The target was the gamma-glutamylcyclotransferase AIG2-like domain-containing protein from Flavobacteriia.

Target sequence: MEHLFVYGTLIPGQENDFVLKNIPGNWQKATTKGFFDAKGWHKTQGFPAVILDKNGETIHGYLFSSNEISKHWKKIDDFETIIYQRVLTTVFLENKTEILAYIYELNSSLAHGIQLQK

Starting nanobody, numbered sequentially along the chain: EVQLVESGGGLVQPGGSLTLSCAASGFSAKYLNVAWYRQAPGKKRELVAGITYRGSTKYMDSVKGRFTISRDNAKNSVYLQMNSLRAEDTAVYYCATSPPHFRKWGDDEGSAVLWGQGTLVTVSS

Co-folded model of the target and the binder:
């Protein structure tokens, strides 16, 4: 059983829900801690970009739990591209349970290895 | 070695054609939205054309009917076919990418995450 925290367009009914749609699993509301993107991309560009931080804001999203998702990590990683990185974090359920889940966090290492917008 | 590499720029007479290429190296561009921007001397960078990872396209009004953006995921590349070139098309052309979650095309510099180095297009008699 592995877990993925989703906070953007992969959520069921959102633009890119096809990525997870055919993977058997269970969805429930969840939160984590962080900031929407230190470079302001979320506000100005309209895409979800989180930097994890224990002292950050409450980030609302969903936990996807699946025994099958491990077969699909390469495909999900390919879809998220190098702009995001998959890491483990603590996710909080509505019943106050804490779970380790994967999340796609903004890949901060890109800022040093390639020309970014000035 | 993650790069976007533009090529195909050069000197061309008015009414001529060029094909610009944007090749991704060290990563897959399959799920990236890709756009061409241009910057003429002393002017702000402007969006020329964009293509989403699903293949939907957009063009600035002044290039509609003259320019065509396309992608070839097997070659990990995006192309800009530029026909009926005019002197005002003279600029450095950049390809740039945004994530598949991106839902806006900005007319200015604020929309893209990964940029190439640029290729110069000069349209002159």
């Amino acid at each position: 059983m592995e877990h993925l925290f989703v906070y953007g367009t992969l959520i069921p009914g959102q633009e890119n829900d096809f990525v997870l749609k055919n993977i058997p699993g269970n969805w429930q509301k969840a939160t984590t801690k962080g900031f929407f993107d230190a470079k302001g991309w979320h506000k100005t560009q309209g895409f979800p970009a989180v930097i994890l931080d224990k002292n950050g804001e409450t980030i609302h999203g969903y936990l996807f739990s699946s025994n099958e998702i491990s077969k699909h990590w390469k495909k999900i990683d390919d879809f998220e591209t190098i702009i995001y990185q998959r890491v483990l974090t603590t996710v909080f359920l509505e019943n106050k349970t804490e779970i380790l889940a994967y999340i796609y966090e903004l890949n901060s290492s890109l800022a040093h290895g390639i020309q970014l917008q000035k | 070695e993650v790069q976007l590499v533009e090529s195909g720029g050069g000197l061309v007479q008015p009414g001529g054609s060029l094909t610009l290429s944007c090749a991704a190296s060290g990563f897959s561009a399959k799920y990236l939205n890709v756009a061409w921007y241009r910057q003429a001397p002393g002017k702000k960078r402007e969006l020329v054309a964009g293509i989403t990872y699903r293949g939907s396209t957009k063009y600035m009004d002044s290039v509609k009917g003259r320019f065509t953006i396309s992608r070839d995921n097997a070659k990990n590349s995006v192309y800009l076919q530029m026909n009926s070139l005019r002197a005002e098309d003279t600029a450095v052309y950049y390809c740039a990418t945004s994530p598949p979650h991106f839902r806006k095309w900005g007319d200015d510099e604020g929309s893209a995450v990964l940029w190439g180095q640029g290729t110069l297009v000069t349209v002159s008699s």

All structures and effects on binding were computed predictions, not measurements.

The first mutant carried His101→Leu in the binder's CDR3 loop, and its predicted hold on the target was far looser. The histidine had hydrogen-bonded to target Thr9 and Glu80 while nestling against Leu10, Pro48 and Tyr84. Leucine's side chain could make neither bond, which may explain why the mutant could not be placed reliably.

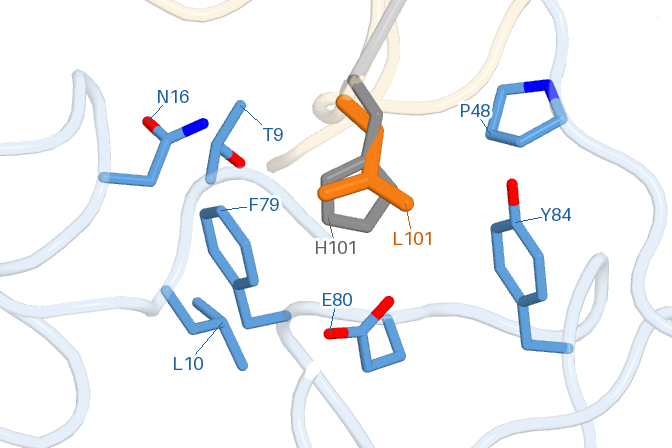
His101→Leu, with the old side chain gray, the new one orange and target residues, including Thr9, Glu80 and Tyr84, blue. In every panel, a dashed line is a polar contact in that particular model; the text goes by what most predictions agree on, which may be fewer bonds.

Next door, Phe102→Ala produced far tighter predicted binding, and this mutant became the baseline. The phenylalanine had rested against target Gln45 and Phe47, whereas alanine only grazed Gly46 and Phe47. Meanwhile, binder Arg103 gained a backbone-to-backbone hydrogen bond with target Gly46. Removing the ring plausibly let the two main chains meet.

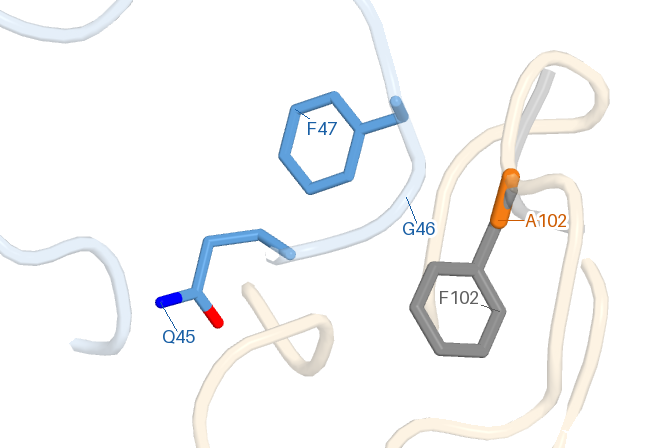
Phe102→Ala beside target Gln45, Gly46 and Phe47.

With His101→Arg and Arg103→Ala added, modelled binding trailed the new baseline badly. His101 had bonded to target Thr9 and Glu80, and the Arg103 side chain had made a hydrogen bond to target Gln14 and a salt bridge with Glu15. No dependable pose emerged, and the two replacements could not be judged separately.

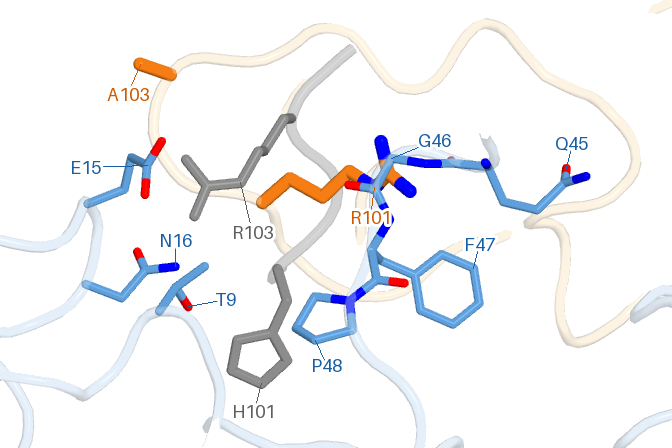
His101→Arg and Arg103→Ala laid onto the earlier design's pose, near target Thr9, Glu15 and Gly46.

A mutant combining His101→Ser and Ser111→Gln, both in CDR3, was predicted to bind far more weakly than the baseline. Binder Ser111 had only brushed target Gln45 and Phe47, while a serine at 101 was probably too short to span the histidine's partners. The placement was again too uncertain to show new contacts.

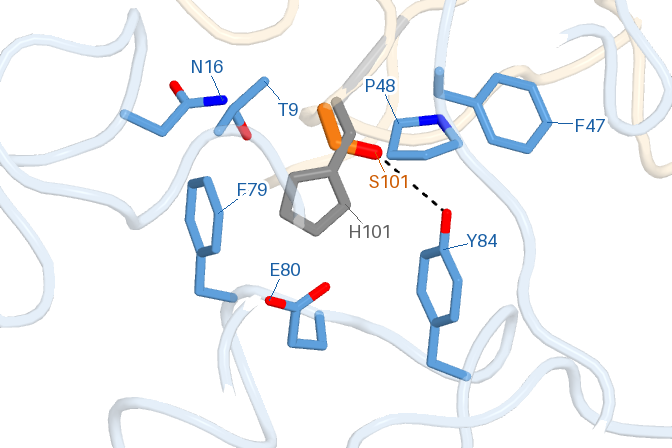
His101→Ser among target Thr9, Glu80 and Tyr84.

The computed affinity conferred by Ser98→Ala, His101→Gln and Ala102→Ser fell far below the baseline's. Binder position 98 still skimmed target Ile83, and the new Ser102 leaned on target Phe47. Glutamine kept the hydrogen bond to target Glu80 but not the one to Thr9. Nearby, binder Pro99 left target Tyr84, and the backbone bonds to target Asn16 and Gly46 disappeared, suggesting a disturbance along the loop.

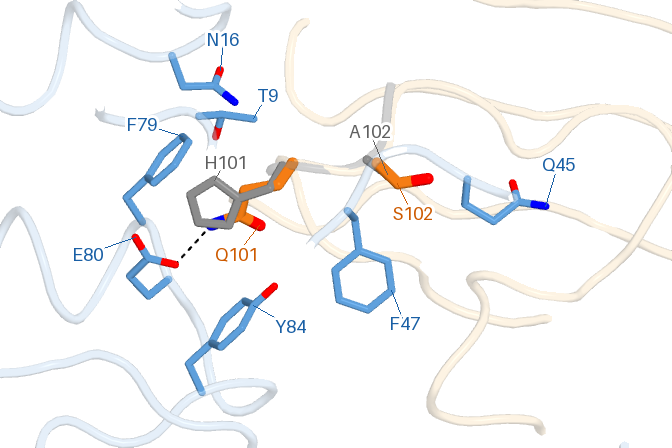
His101→Gln and Ala102→Ser near target Thr9, Phe47 and Glu80.

The pair His101→Gln and Ala102→Ser, with Ser98 left alone, was classed as strongly affinity-reducing in the predictions. Binder Ser102 added a hydrogen bond to the backbone of target Gln45, but glutamine again touched target Thr9 without bonding to it. The loss therefore did not require the replacement at 98.

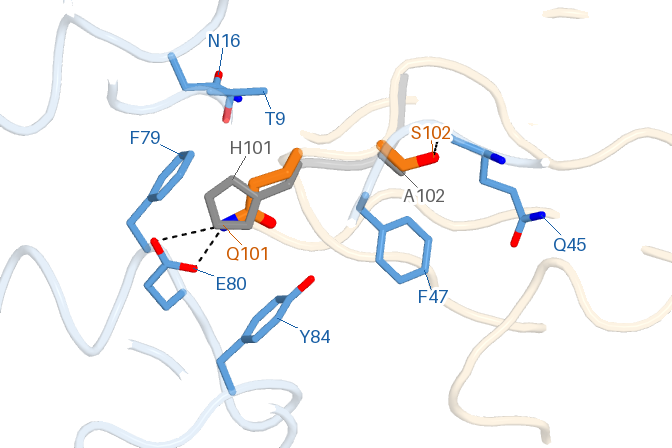
His101→Gln and Ala102→Ser with target Thr9, Gln45, Glu80 and Tyr84.

The next change was Ser98→Tyr with Pro100→Gln, and the modelled hold was much looser. Tyrosine gave up serine's faint contact with target Ile83. Glutamine retained proline's backbone bond to target Asn16 and added hydrogen bonds to Glu80 and the backbone of Phe79. However, neighbouring binder residues lost contacts with target Tyr84, Pro48 and Gly46. The added bonds apparently could not make up for an altered loop.

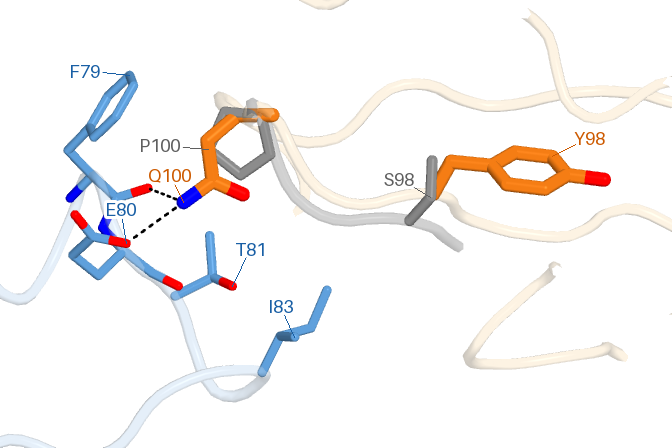
Pro100→Gln and Ser98→Tyr beside target Phe79, Glu80, Thr81 and Ile83.

On its own, His101→Gln produced far weaker predicted binding. The bond to target Glu80 survived, but the bond to Thr9 and the packing against Leu10, Pro48 and Tyr84 did not. The binder's backbone bonds to target Asn16 and Gly46 also went. This replacement alone sufficed for a large loss, probably because a flexible amide could not reproduce both the ring's shape and its bonding.

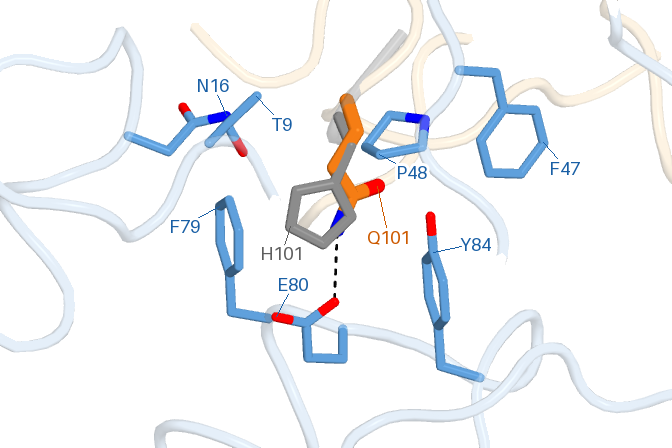
His101→Gln among target Thr9, Pro48, Glu80 and Tyr84.

Computed binding by the CDR3 mutant with Pro99→Val and Val113→Phe lagged far behind the baseline. Valine at 99 kept proline's contacts with target Phe47 and Ile83 but lost Tyr84, and phenylalanine at 113 traded target Phe47 for Leu110. Binder Leu32 also parted from target Ile83, and binder Arg54 lost its bond to the backbone of target Glu15. Either lost rigidity or added bulk could have been responsible.

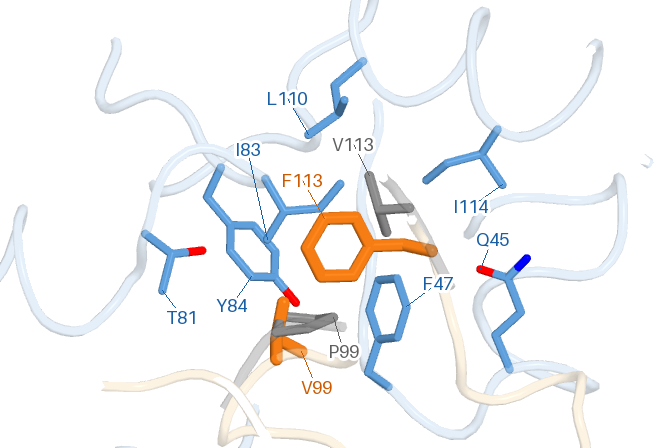
Val113→Phe and Pro99→Val near target Phe47, Ile83, Tyr84 and Leu110.

The Pro100→Leu mutant was expected to bind much more weakly than the baseline. Proline had lain against target Phe79, with its backbone bonded to Asn16. The leucine version yielded no trustworthy pose, so its contacts offered no explanation, although proline's ring may have kept the loop in shape.

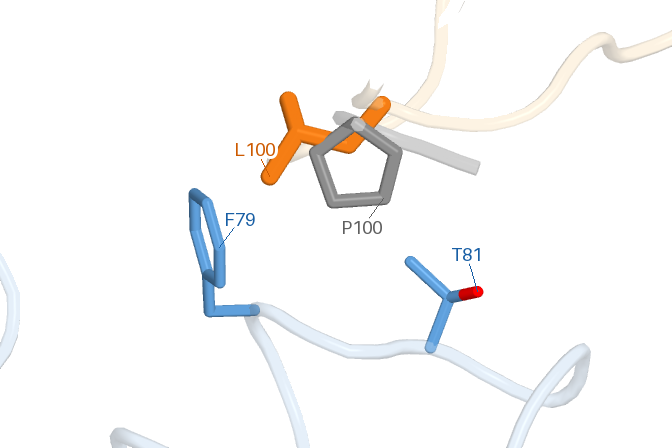
Pro100→Leu beside target Phe79 and Thr81.

The predicted affinity conferred by Lys30→Arg, Ser98→Ala and Arg103→Ser roughly equalled that of the baseline, which was retained. Position 30, in CDR1, had no lasting target contact either way, and 98 stayed marginal. Serine at 103 gave up arginine's bonds to target Gln14, Glu15 and Gly46, while binder Ser111 gained one to the backbone of target Gln45. Arginine's interactions thus seemed dispensable, at least in this combination.

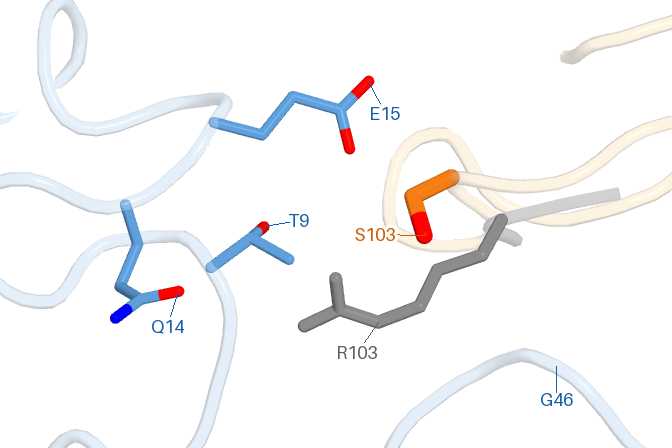
Arg103→Ser near target Gln14, Glu15 and Gly46.

The mutant with Ala102→Trp and Arg103→Lys was modelled as sharply affinity-reducing. Despite its size, tryptophan made only glancing contact with target Gln45, Gly46 and Phe47. Lysine kept the bond to target Gln14 but lost the Glu15 salt bridge and the Gly46 backbone bond. This fitted the idea that bulk at 102 held the main chains apart, though tryptophan was not tested alone.

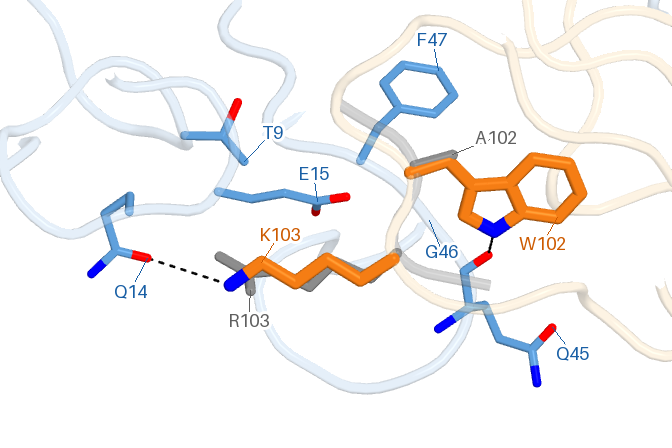
Arg103→Lys and Ala102→Trp with target Gln14, Glu15, Gly46 and Phe47.

Farther along CDR3 came Asp108→Gly, Ser111→Arg and Ala112→Gly. The predicted hold was tighter, and all three entered the baseline. Position 108 lost a faint contact with target Gln45, while the backbone of binder Arg111 bonded to target Trp41, which the glycine at 112 now brushed.

The pose shifted too. Binder Ala102 settled against target Phe47, binder Lys104 met target Gln45, and binder Arg103 switched its backbone bond from target Gly46 to Gln45, although the histidine lost touch with target Pro48. The glycines may have freed the loop to resettle, but no single replacement could be credited.

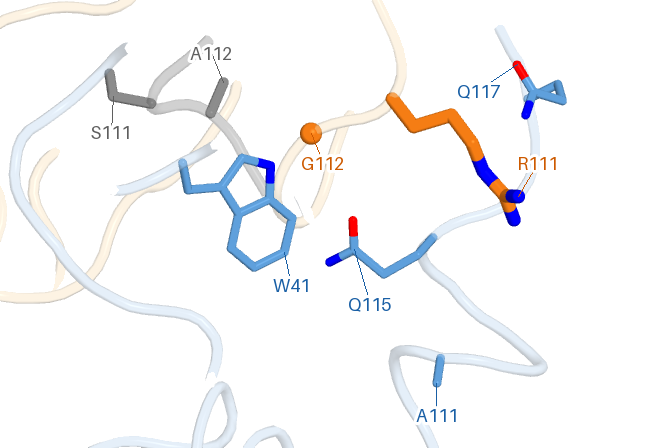
Ser111→Arg and Ala112→Gly near target Trp41, Gln115 and Gln117, with the old binder laid onto the new pose.

On that background, His101→Gln with Lys104→Ser produced much weaker computed binding. Glutamine once more bonded to target Glu80 but not Thr9, and binder Pro100 lost its bond to target Asn16. Serine kept neither lysine's packing against target Thr44 and Gln45 nor its backbone bond with Gln45. Given glutamine's earlier effect, the cost of losing the lysine remained unclear.

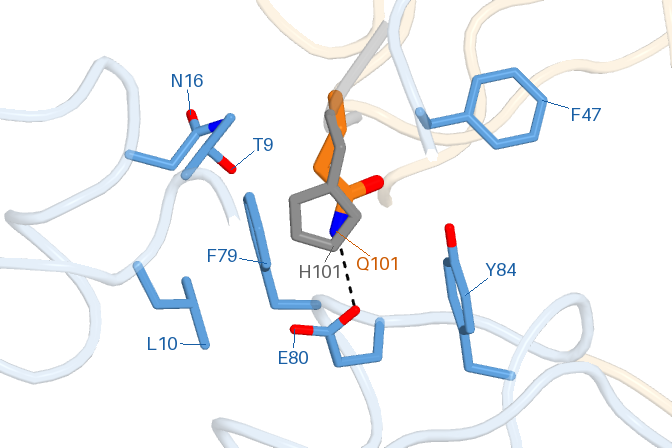
His101→Gln among target Thr9, Leu10, Asn16 and Glu80.

With Arg54→Lys in CDR2 and Arg111→Ser, predicted binding surpassed the baseline, and both replacements were carried forward. Arginine at 54 had skimmed target Glu15, Asn16 and Phe18, whereas lysine skimmed only Glu15. The restored serine bonded through its backbone to target Gln45 instead of Trp41. Binder Gly110 took over the bond to target Trp41, and binder Gly106 added another to target Gln45. This richer backbone network plausibly helped, though neither replacement was isolated.

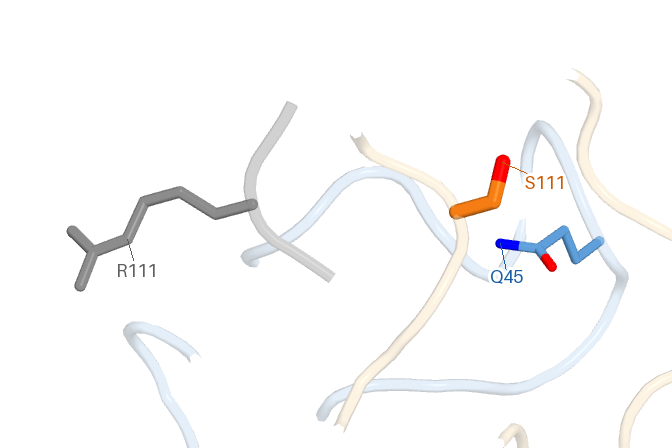
Arg111→Ser beside target Gln45, with the old binder laid onto the new pose.

A mutant with His101→Tyr, Gly110→Leu and Ser111→Phe was predicted to bind far more weakly than this baseline. Tyrosine packed broadly and bonded to target Glu80, but not to Thr9. Leucine lost glycine's backbone bond to target Trp41, and phenylalanine exchanged serine's bond to target Gln45 for packing against Gln45 and Phe47. Bonds from binder Pro100 and Arg103 to target Asn16 and Gln14, respectively, also vanished. Extra packing seemed a poor substitute for these hydrogen bonds.

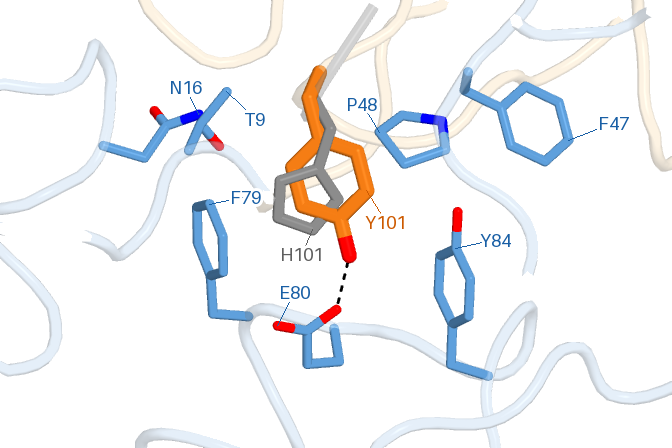
His101→Tyr among target Thr9, Phe47, Phe79, Glu80 and Tyr84.

The best design overall therefore carried Arg54→Lys, Phe102→Ala, Asp108→Gly and Ala112→Gly, with position 111 back at serine. Its interface was modelled with confidence, and its predicted binding was far better than that of the starting nanobody.

Final sequence: EVQLVESGGGLVQPGGSLTLSCAASGFSAKYLNVAWYRQAPGKKRELVAGITYKGSTKYMDSVKGRFTISRDNAKNSVYLQMNSLRAEDTAVYYCATSPPHARKWGDGEGSGVLWGQGTLVTVSS

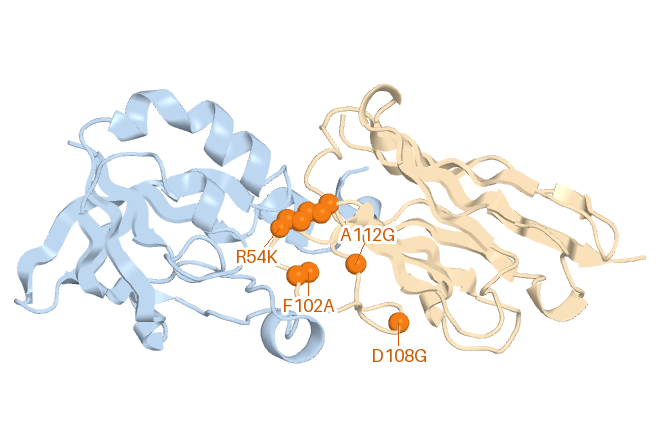
The whole final complex, with the target pale blue, the binder pale orange and the side chains that differ from the start as orange spheres.

So what did this target want from a binder? Most consistently, the predictions favored histidine at binder position 101, a compact ring able to hydrogen-bond to both target Thr9 and Glu80. They favored prolines at 99 and 100, set against target Phe47, Phe79, Ile83 and Tyr84, although only Pro100 was tested alone. At 102 they favored a small side chain, alanine, which apparently let the following backbone pair with the target around Gln45 and Gly46.

Beyond that stretch, the predictions favored a glycine-rich loop offering backbone bonds to target Trp41 and Gln45, with room for some variation at 103. Binder Val2, Phe27, Tyr31, Leu32, Tyr53, Val113 and Leu114 supplied the surrounding hydrophobic and aromatic contacts, though their importance went largely untested. What the predictions discouraged was replacing the histidine, disturbing the prolines, putting a large ring at 102, or adding bulk at the expense of backbone hydrogen bonds.